User: The target is a putative beta-lactamase-inhibitor-like PepSY-like domain-containing protein from Flavobacteriaceae.

Target sequence: MKKVILSTCIALFSLGLVAQTNTTNLPSKAQDFIKQNFASLSVSEVKENSNWKIWEDDKYEVTLSNGIELDFNENGEIIEIDSKNNEAISLSVLPTNISSYLKENYPDAQVIGWEKQKNEQEVELADGTELEFDELGKFRRID

Starting antibody Fv, with heavy (HC) and light (LC) chains each numbered sequentially: VH: QVQLVQSGAEVKKPGASVKVSCKAFGYNFLKYRVHWVRQAPGQGLEWVGWINPYTGITNYAQKFQGRVTMTRDTSISTAYMELSRLRSDDTAVYYCARSRHFRSGLGIWGQGTMVTVSS VL: DIQMTQSPSSVSASVGDRVTIACRASESISDKLNWYQQRPGKAPQLLIYAADDLKSGVPSRFSGSGSGTDFTLTINSLQPEDFATYYCQQSYTKRYTFGGGTKLEIK

Here is the predicted structure of the unmutated complex.
Amino acid sequence: MKKVILSTCIALFSLGLVAQTNTTNLPSKAQDFIKQNFASLSVSEVKENSNWKIWEDDKYEVTLSNGIELDFNENGEIIEIDSKNNEAISLSVLPTNISSYLKENYPDAQVIGWEKQKNEQEVELADGTELEFDELGKFRRID
Amino acid sequence: QVQLVQSGAEVKKPGASVKVSCKAFGYNFLKYRVHWVRQAPGQGLEWVGWINPYTGITNYAQKFQGRVTMTRDTSISTAYMELSRLRSDDTAVYYCARSRHFRSGLGIWGQGTMVTVSS
Amino acid sequence: DIQMTQSPSSVSASVGDRVTIACRASESISDKLNWYQQRPGKAPQLLIYAADDLKSGVPSRFSGSGSGTDFTLTINSLQPEDFATYYCQQSYTKRYTFGGGTKLEIK
């Protein structure tokens, strides 16, 4: 089930054939977050939410080349990371308190989602387990 | 454009089953939970349950446990709700709706499917 | 399951009025309270989530407040399109529950 020579050419041609998705519309914080945490991946889509009221949390929706989705607020701060395509989210991109809790209590778990809300943060694991943390990353409960 | 489109109206006899579909458009179907909410004529809203399209995990309201089954077909971005052993008091409009997370509000709703149970 | 009690069950008001609708949870639900508007013959629409956050596109005359067990929806300067039924709903637990609804009628 090995990818043929064509797959290798497609990967190279995807970098050269598909026009680079323009990321200049993203705030510099969002561009830095992607560069720092996902440097080996390219951005395949940037969607700016046209309903950009001040409270609109997900102002920018970014899709990476492996299918991971990133949502940023209007200031470019990360508010959601979502991987519904079997790509695990590295613990290193999560808040430190949350990643420490997961390393200790769920050492073999695959994280497929993280979301920051006003008074809480949520983590979703591949087995369907959902964990709630407070706004500072302290564990609250299993949902 | 983001939307949920439901199957058409159904007329059933008591004791039968009904299966309502909800097809998603314009968004990543796997990212959002799909809920089912019903409304009997002249009555309020009643939550039936949700399905996580990625995992297939479901959660049902207690009164429907054992009579409702929620499924999905990810290849066509469609969620289903099947209600069995129908009674006349199951007559209602059945809505699908999505949430980003089960703790979120229901931001997008289908148009509703009228299910009539009469002898 | 968490019970949601709305009051009043109906209210009559005129265009331009201010209306307040109350919702009480049987136990604390933090800020996980949502408000919906349902016009006759239409699907419900989300107005407010997380107790006080307006959904995109909702007019600023709508506002929500509260936390814990007691919540309020306020509509300032009623418009003709605001005459509808309003529902509160908790999303604090995996099993959602709705309030009984408040019908807002003209006059």

Model: All structures and binding effects here are a prediction model's plausible guesses, not measurements.

User: Which is predicted to bind more tightly, the starting design or one with glutamate in place of HC Arg33 and isoleucine in place of HC Thr55?

Model: The starting design is predicted to, so it remains the working design. HC Arg33 forms a salt bridge with target Glu130, while HC Thr55 only grazes target Gly128. The variant has no reliable pose, but glutamate facing Glu130 would plausibly turn attraction into repulsion.

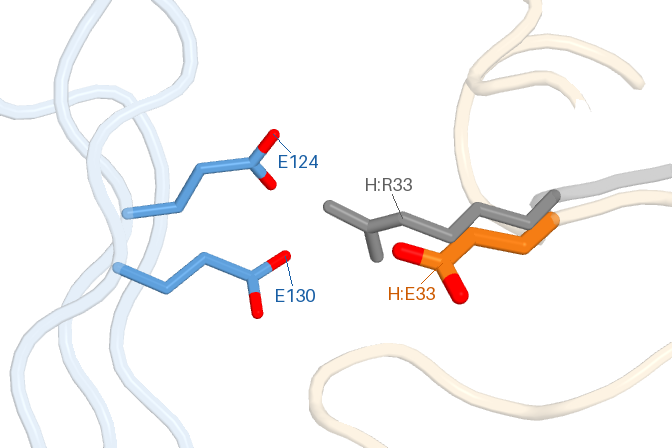
Glutamate in place of HC Arg33 near target Glu124 and Glu130, with the old side chain gray, the new orange and the target's residues blue. These views use one predicted model apiece and draw its polar contacts as dashes; some don't hold up in repeat predictions, and the text doesn't count them.

User: Are arginine in place of HC Ser104 and alanine in place of HC Gly105 expected to leave binding intact?

Model: Yes, and predicted binding improves, so both enter the working design. Serine only brushes target Gln117, whereas the longer, positive arginine lies against it and reaches target Glu115 for a salt bridge. Neither residue at HC 105 makes a steady contact, so arginine is the likelier contributor, though it is not tried alone. LC Tyr49 also gains a hydrogen bond to target Trp55's backbone.

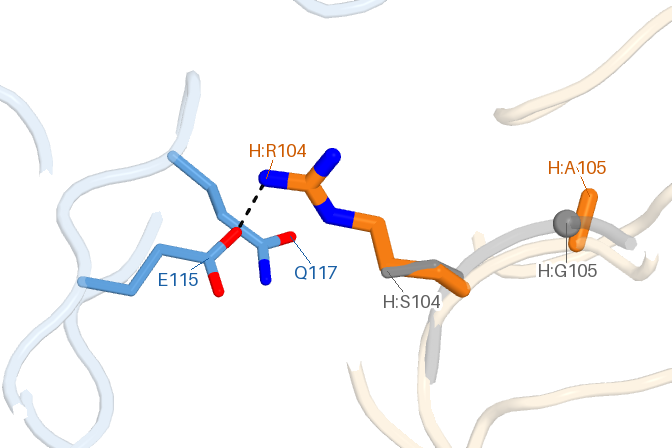
Arginine and alanine in place of HC Ser104 and Gly105, with target Glu115 and Gln117.

User: Does predicted binding get worse or better with aspartate, arginine, valine and isoleucine in place of HC Asn28, Lys31, Ile57 and Arg104, respectively?

Model: Far worse, by prediction, with no dependable pose. In the working design, HC Asn28 hydrogen-bonds to target Glu69, and HC Lys31 pairs with target Glu69 and Asp71. Arginine keeps that charge, so I suspect the new acid beside Glu69 and the loss of HC Arg104's salt bridge.

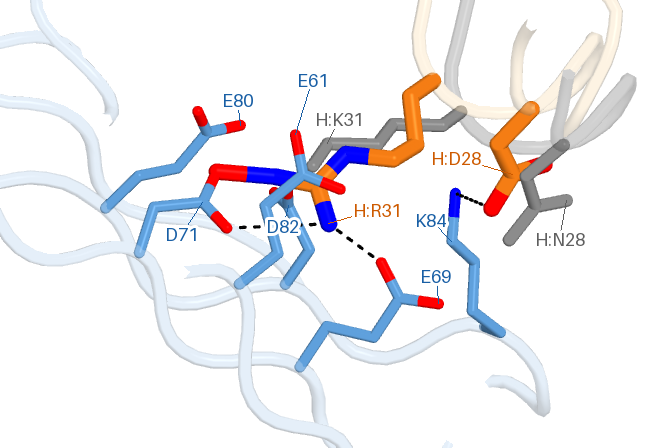
Arginine and aspartate in place of HC Lys31 and Asn28, with target Glu69 and Asp71.

User: With aspartate in place of HC Lys31 and asparagine in place of HC Arg104, is the design expected to keep, gain or lose binding?

Model: It is expected to lose a great deal. The model cannot place it reliably. Both changes remove positive partners of target acids, and aspartate probably repels target Glu69 and Asp71 as well.

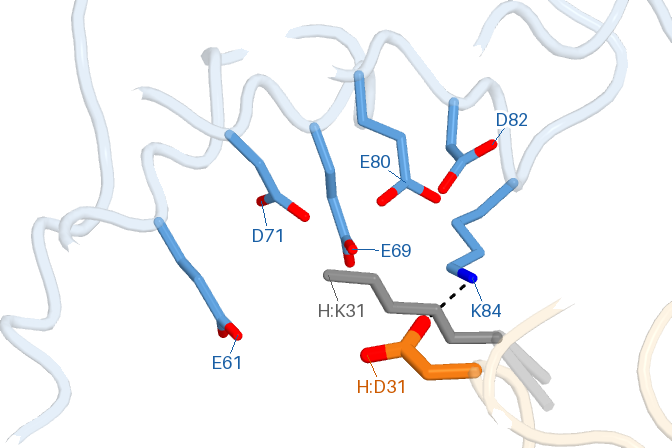
Aspartate in place of HC Lys31, with target Glu69, Asp71 and Asp82.

User: Characterise the outcome of histidine in place of HC Tyr32 and tyrosine in place of HC Arg100.

Model: Severely impaired predicted binding, without a trustworthy pose. HC Tyr32 has no steady contact, but HC Arg100 pairs with target Glu56, Asp58, Asp71 and Glu80. Neutral tyrosine presumably cannot balance that acidic cluster.

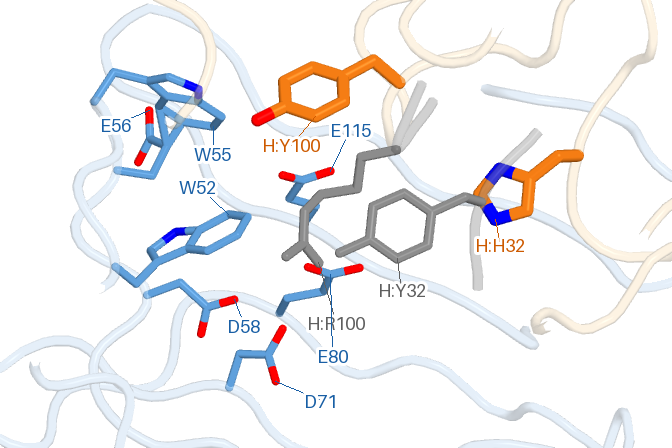
Tyrosine and histidine in place of HC Arg100 and Tyr32, with target Glu56, Asp58, Asp71 and Glu80.

User: Which is expected to bind more tightly, the working design or one with asparagine in place of HC Arg104 and arginine in place of LC Lys32?

Model: The working design, the model predicts. The short, neutral asparagine loses the salt bridge to target Glu115. The LC arginine preserves lysine's bonds to target Gln117 and Glu120, which points to the HC change as the likelier cost.

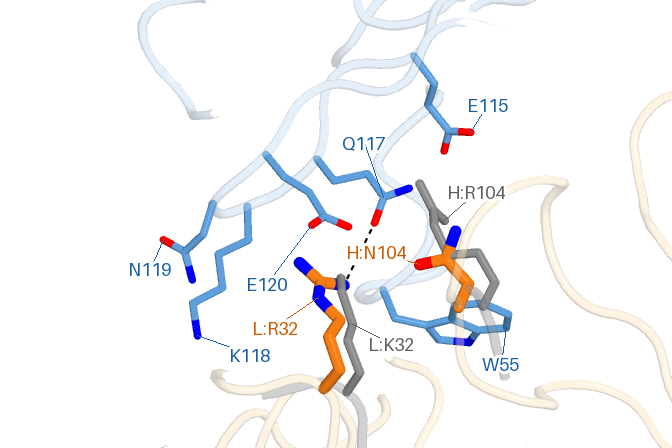
Asparagine and arginine in place of HC Arg104 and LC Lys32, with target Glu115, Gln117 and Glu120.

User: Do aspartate in place of HC Asn28 and leucine in place of HC Arg104 leave modelled binding intact?

Model: No, predicted binding falls sharply, and the pose is uncertain. Leucine offers bulk but no charge for target Glu115, while aspartate probably repels target Glu69, asparagine's former partner.

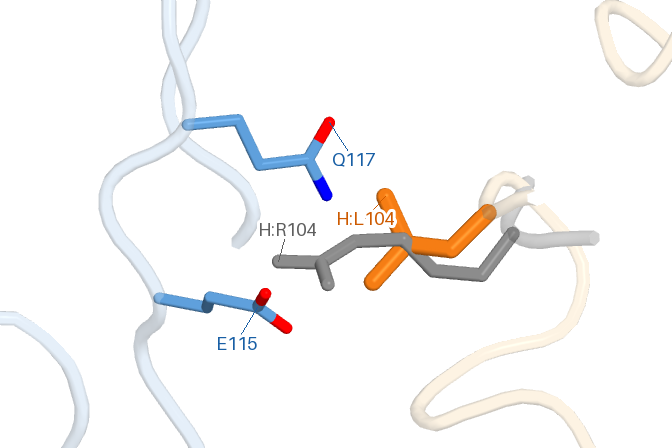
Leucine in place of HC Arg104, with target Glu115 and Gln117.

User: Does modelled binding get worse or better with histidine, lysine and valine in place of HC Asn52, Arg100 and His101, plus arginine in place of LC Lys94?

Model: Better, by prediction, and all four join the working design. HC His52 keeps the hydrogen bond to target Glu124 and now rests against it, as does HC Val101. HC Lys100 stays positive, keeping target Glu56 and Glu80 while trading Asp58 and Asp71 for Glu115. LC Arg94 hydrogen-bonds to the target backbone at Gly128 and Asp143. A closer fit around Glu124 may help, but no change is isolated.

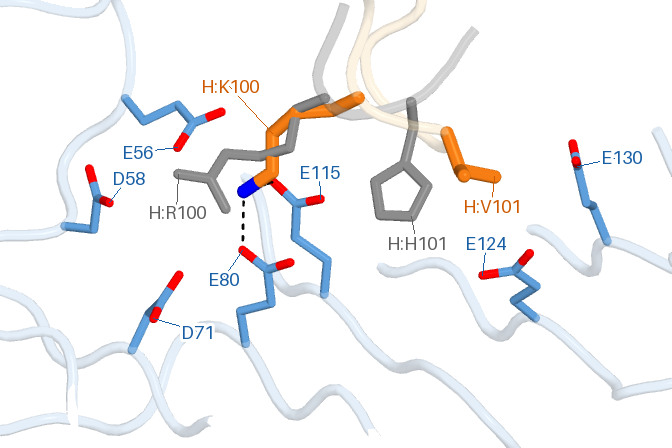
Lysine and valine in place of HC Arg100 and His101, with target Glu56, Glu80, Glu115 and Glu124.

User: Is binding expected to be kept, gained or lost with alanine, tyrosine and histidine in place of HC Val101, Phe102 and Arg103, plus tyrosine in place of LC Arg94?

Model: A large loss is predicted, with no reliable pose. Alanine may give up valine's fit against target Glu124, and two positive charges disappear. HC Arg103 has no steady contact in this working design, so contacts offer only a partial explanation.

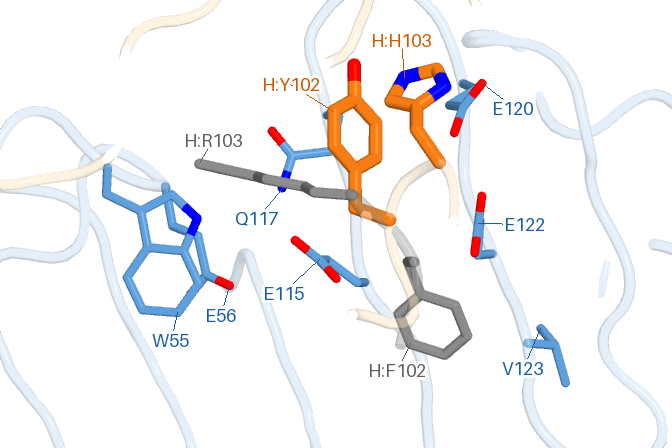
Histidine and tyrosine in place of HC Arg103 and Phe102, with target Glu120, Glu122 and Val123.

User: Characterise the outcome of alanine in place of HC Gly107 and lysine in place of LC Arg94.

Model: Essentially unchanged predicted binding, so the working design stays. Lysine loses the bond to target Gly128 but keeps that to Asp143 and leans on Glu130, perhaps an even trade. Alanine gives up only a glancing contact with target Trp55.

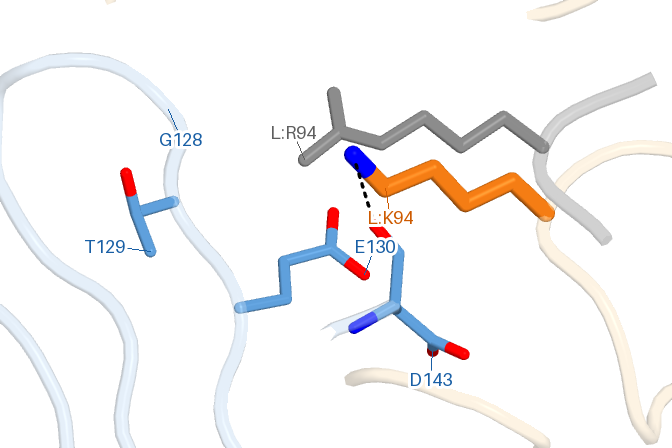
Lysine in place of LC Arg94, with target Gly128, Glu130 and Asp143.

User: Which is predicted to bind more tightly, the working design or one with lysine, glutamate and isoleucine in place of HC Asn28, Leu30 and Gly107, plus aspartate in place of LC Tyr92?

Model: The working design, by a wide predicted margin. HC Leu30 lies against target Lys84, and LC Tyr92 against target Arg141. Acids might seem to suit those positive partners, but the variant finds no dependable pose, perhaps because it sacrifices packing and brings acids to an acidic surface.

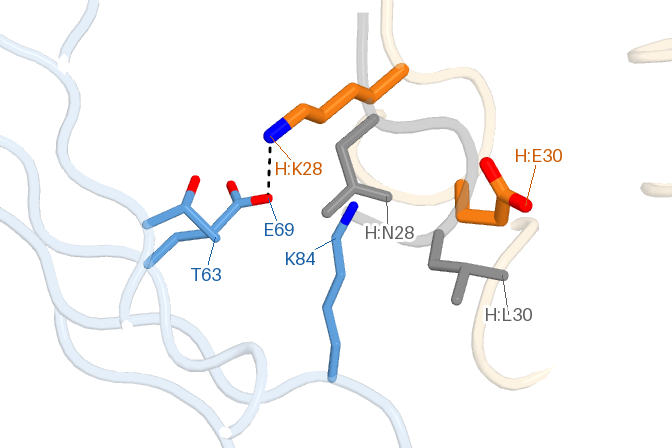
Lysine and glutamate in place of HC Asn28 and Leu30, with target Glu69 and Lys84.

User: Are glutamate in place of HC Tyr54 and valine in place of HC Gly107 predicted to leave binding intact?

Model: No, modelled binding is much weaker and the pose unresolved. HC Tyr54 covers target Lys84 and Ile112 and hydrogen-bonds to Asn86. Glutamate probably cannot replace that ring, and valine may strain its loop.

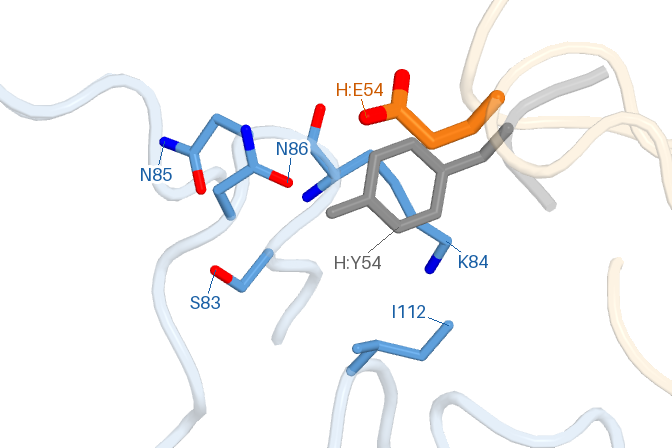
Glutamate in place of HC Tyr54, overlaid on the working design's pose, with target Lys84, Asn86 and Ile112.

User: Does computed binding get worse or better with methionine and glycine in place of HC Tyr54 and Phe102, plus tyrosines in place of HC Arg103 and Arg104?

Model: Far worse, the model predicts. Methionine still meets target Ile112 but loses the bonds to Asn86, and glycine gives up packing along target Glu122 to Glu124. HC Tyr104 hydrogen-bonds to target Glu130, but HC Lys31 loses its bridge to target Glu69. Neither arginine has a steady contact in this working design, though their charge may matter.

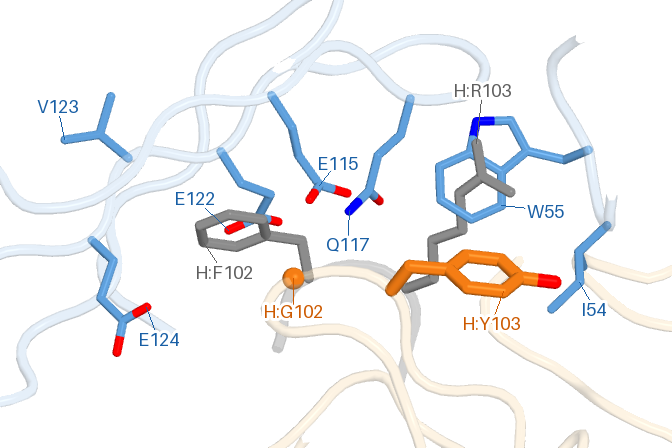
Tyrosine and glycine in place of HC Arg103 and Phe102, with target Gln117, Glu122 and Glu124.

User: Is binding expected to be kept, gained or lost with valine in place of HC Phe102 and glutamate in place of LC Asp31?

Model: A gain is predicted, and both changes carry forward. Of phenylalanine's target contacts, valine retains only Glu122, while LC Arg94 settles against target Asp143. LC Glu31 sits near the like-charged target Glu120, so the contacts do not readily explain the gain.

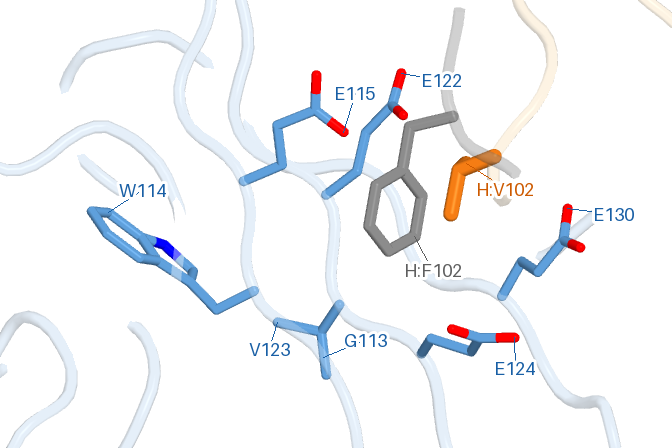
Valine in place of HC Phe102, with target Glu122, Val123 and Glu124.

User: Characterise the outcome of asparagine, serine and phenylalanine in place of HC His52, Val101 and Val102, plus lysine in place of LC Arg94.

Model: Impaired predicted binding. Asparagine keeps the hydrogen bond to target Glu124, but serine bonds to target Glu115 and phenylalanine lies on target Glu130 and Asp143. Losing the valines' fit against Glu124 and Glu122 may be the cost, since lysine at LC 94 appears tolerated in an earlier design.

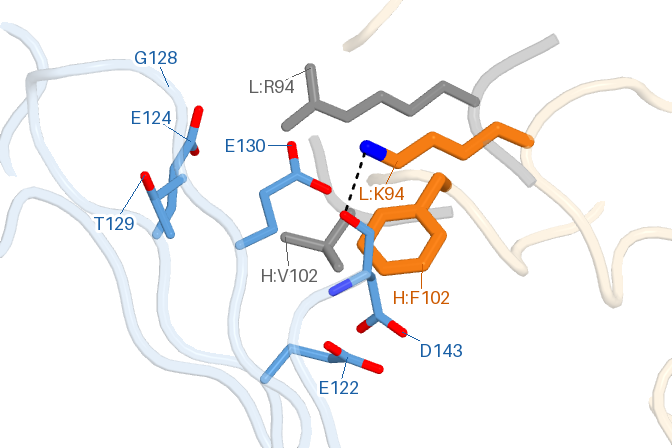
Phenylalanine and lysine in place of HC Val102 and LC Arg94, with target Glu122, Glu130 and Asp143.

User: Which is expected to bind more tightly, the working design or one with tryptophan in place of HC Leu30 and asparagine in place of HC Arg104?

Model: The working design is predicted to, by far. Tryptophan spreads beyond target Lys84 onto Glu69, Asp82 and Ser83, but asparagine loses target Glu115 and Gln117. Packing also disappears between HC Tyr54 and target Ile112, and between HC Val101 and target Glu124, suggesting a shifted fit.

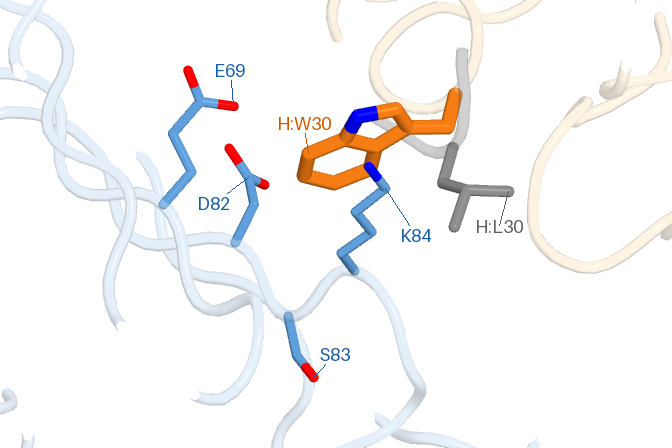
Tryptophan in place of HC Leu30, with target Glu69, Asp82, Ser83 and Lys84.

User: Which design is best overall, and what does this target want?

Model: The working design, predicted to bind far better than the start, with a confidently modelled interface: VH: QVQLVQSGAEVKKPGASVKVSCKAFGYNFLKYRVHWVRQAPGQGLEWVGWIHPYTGITNYAQKFQGRVTMTRDTSISTAYMELSRLRSDDTAVYYCARSKVVRRALGIWGQGTMVTVSS VL: DIQMTQSPSSVSASVGDRVTIACRASESISEKLNWYQQRPGKAPQLLIYAADDLKSGVPSRFSGSGSGTDFTLTINSLQPEDFATYYCQQSYTRRYTFGGGTKLEIK

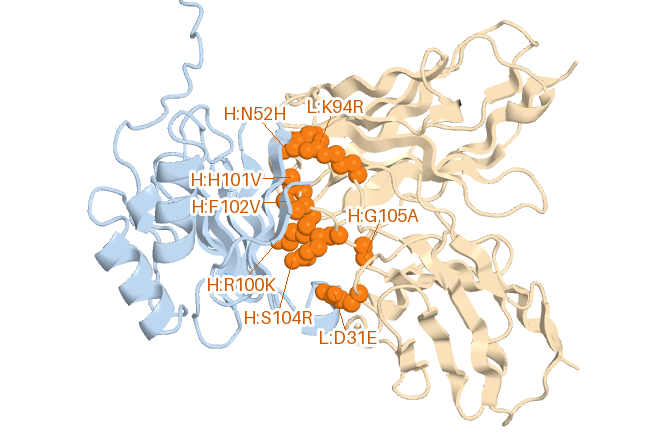
The final complex, with the target pale blue, the binder pale orange and side chains that differ from the start as orange spheres.

This design carries HC His52, Lys100, Val101, Val102, Arg104 and Ala105, plus LC Glu31 and Arg94.

The predictions favor positive side chains facing the target's acids at HC 31, 33, 100, 103 and 104 and LC 32, with either lysine or arginine workable at HC 100 and LC 94. They also favor hydrogen-bond donors at HC 28 and 52, compact valines at HC 101 and 102, and packing from HC Leu30, HC Tyr54 and LC Tyr92.

They disfavor acids at HC 28, 30, 31, 33 and 54, and neutral replacements for HC Arg104. Because the changes come in groups, each preference remains an inference.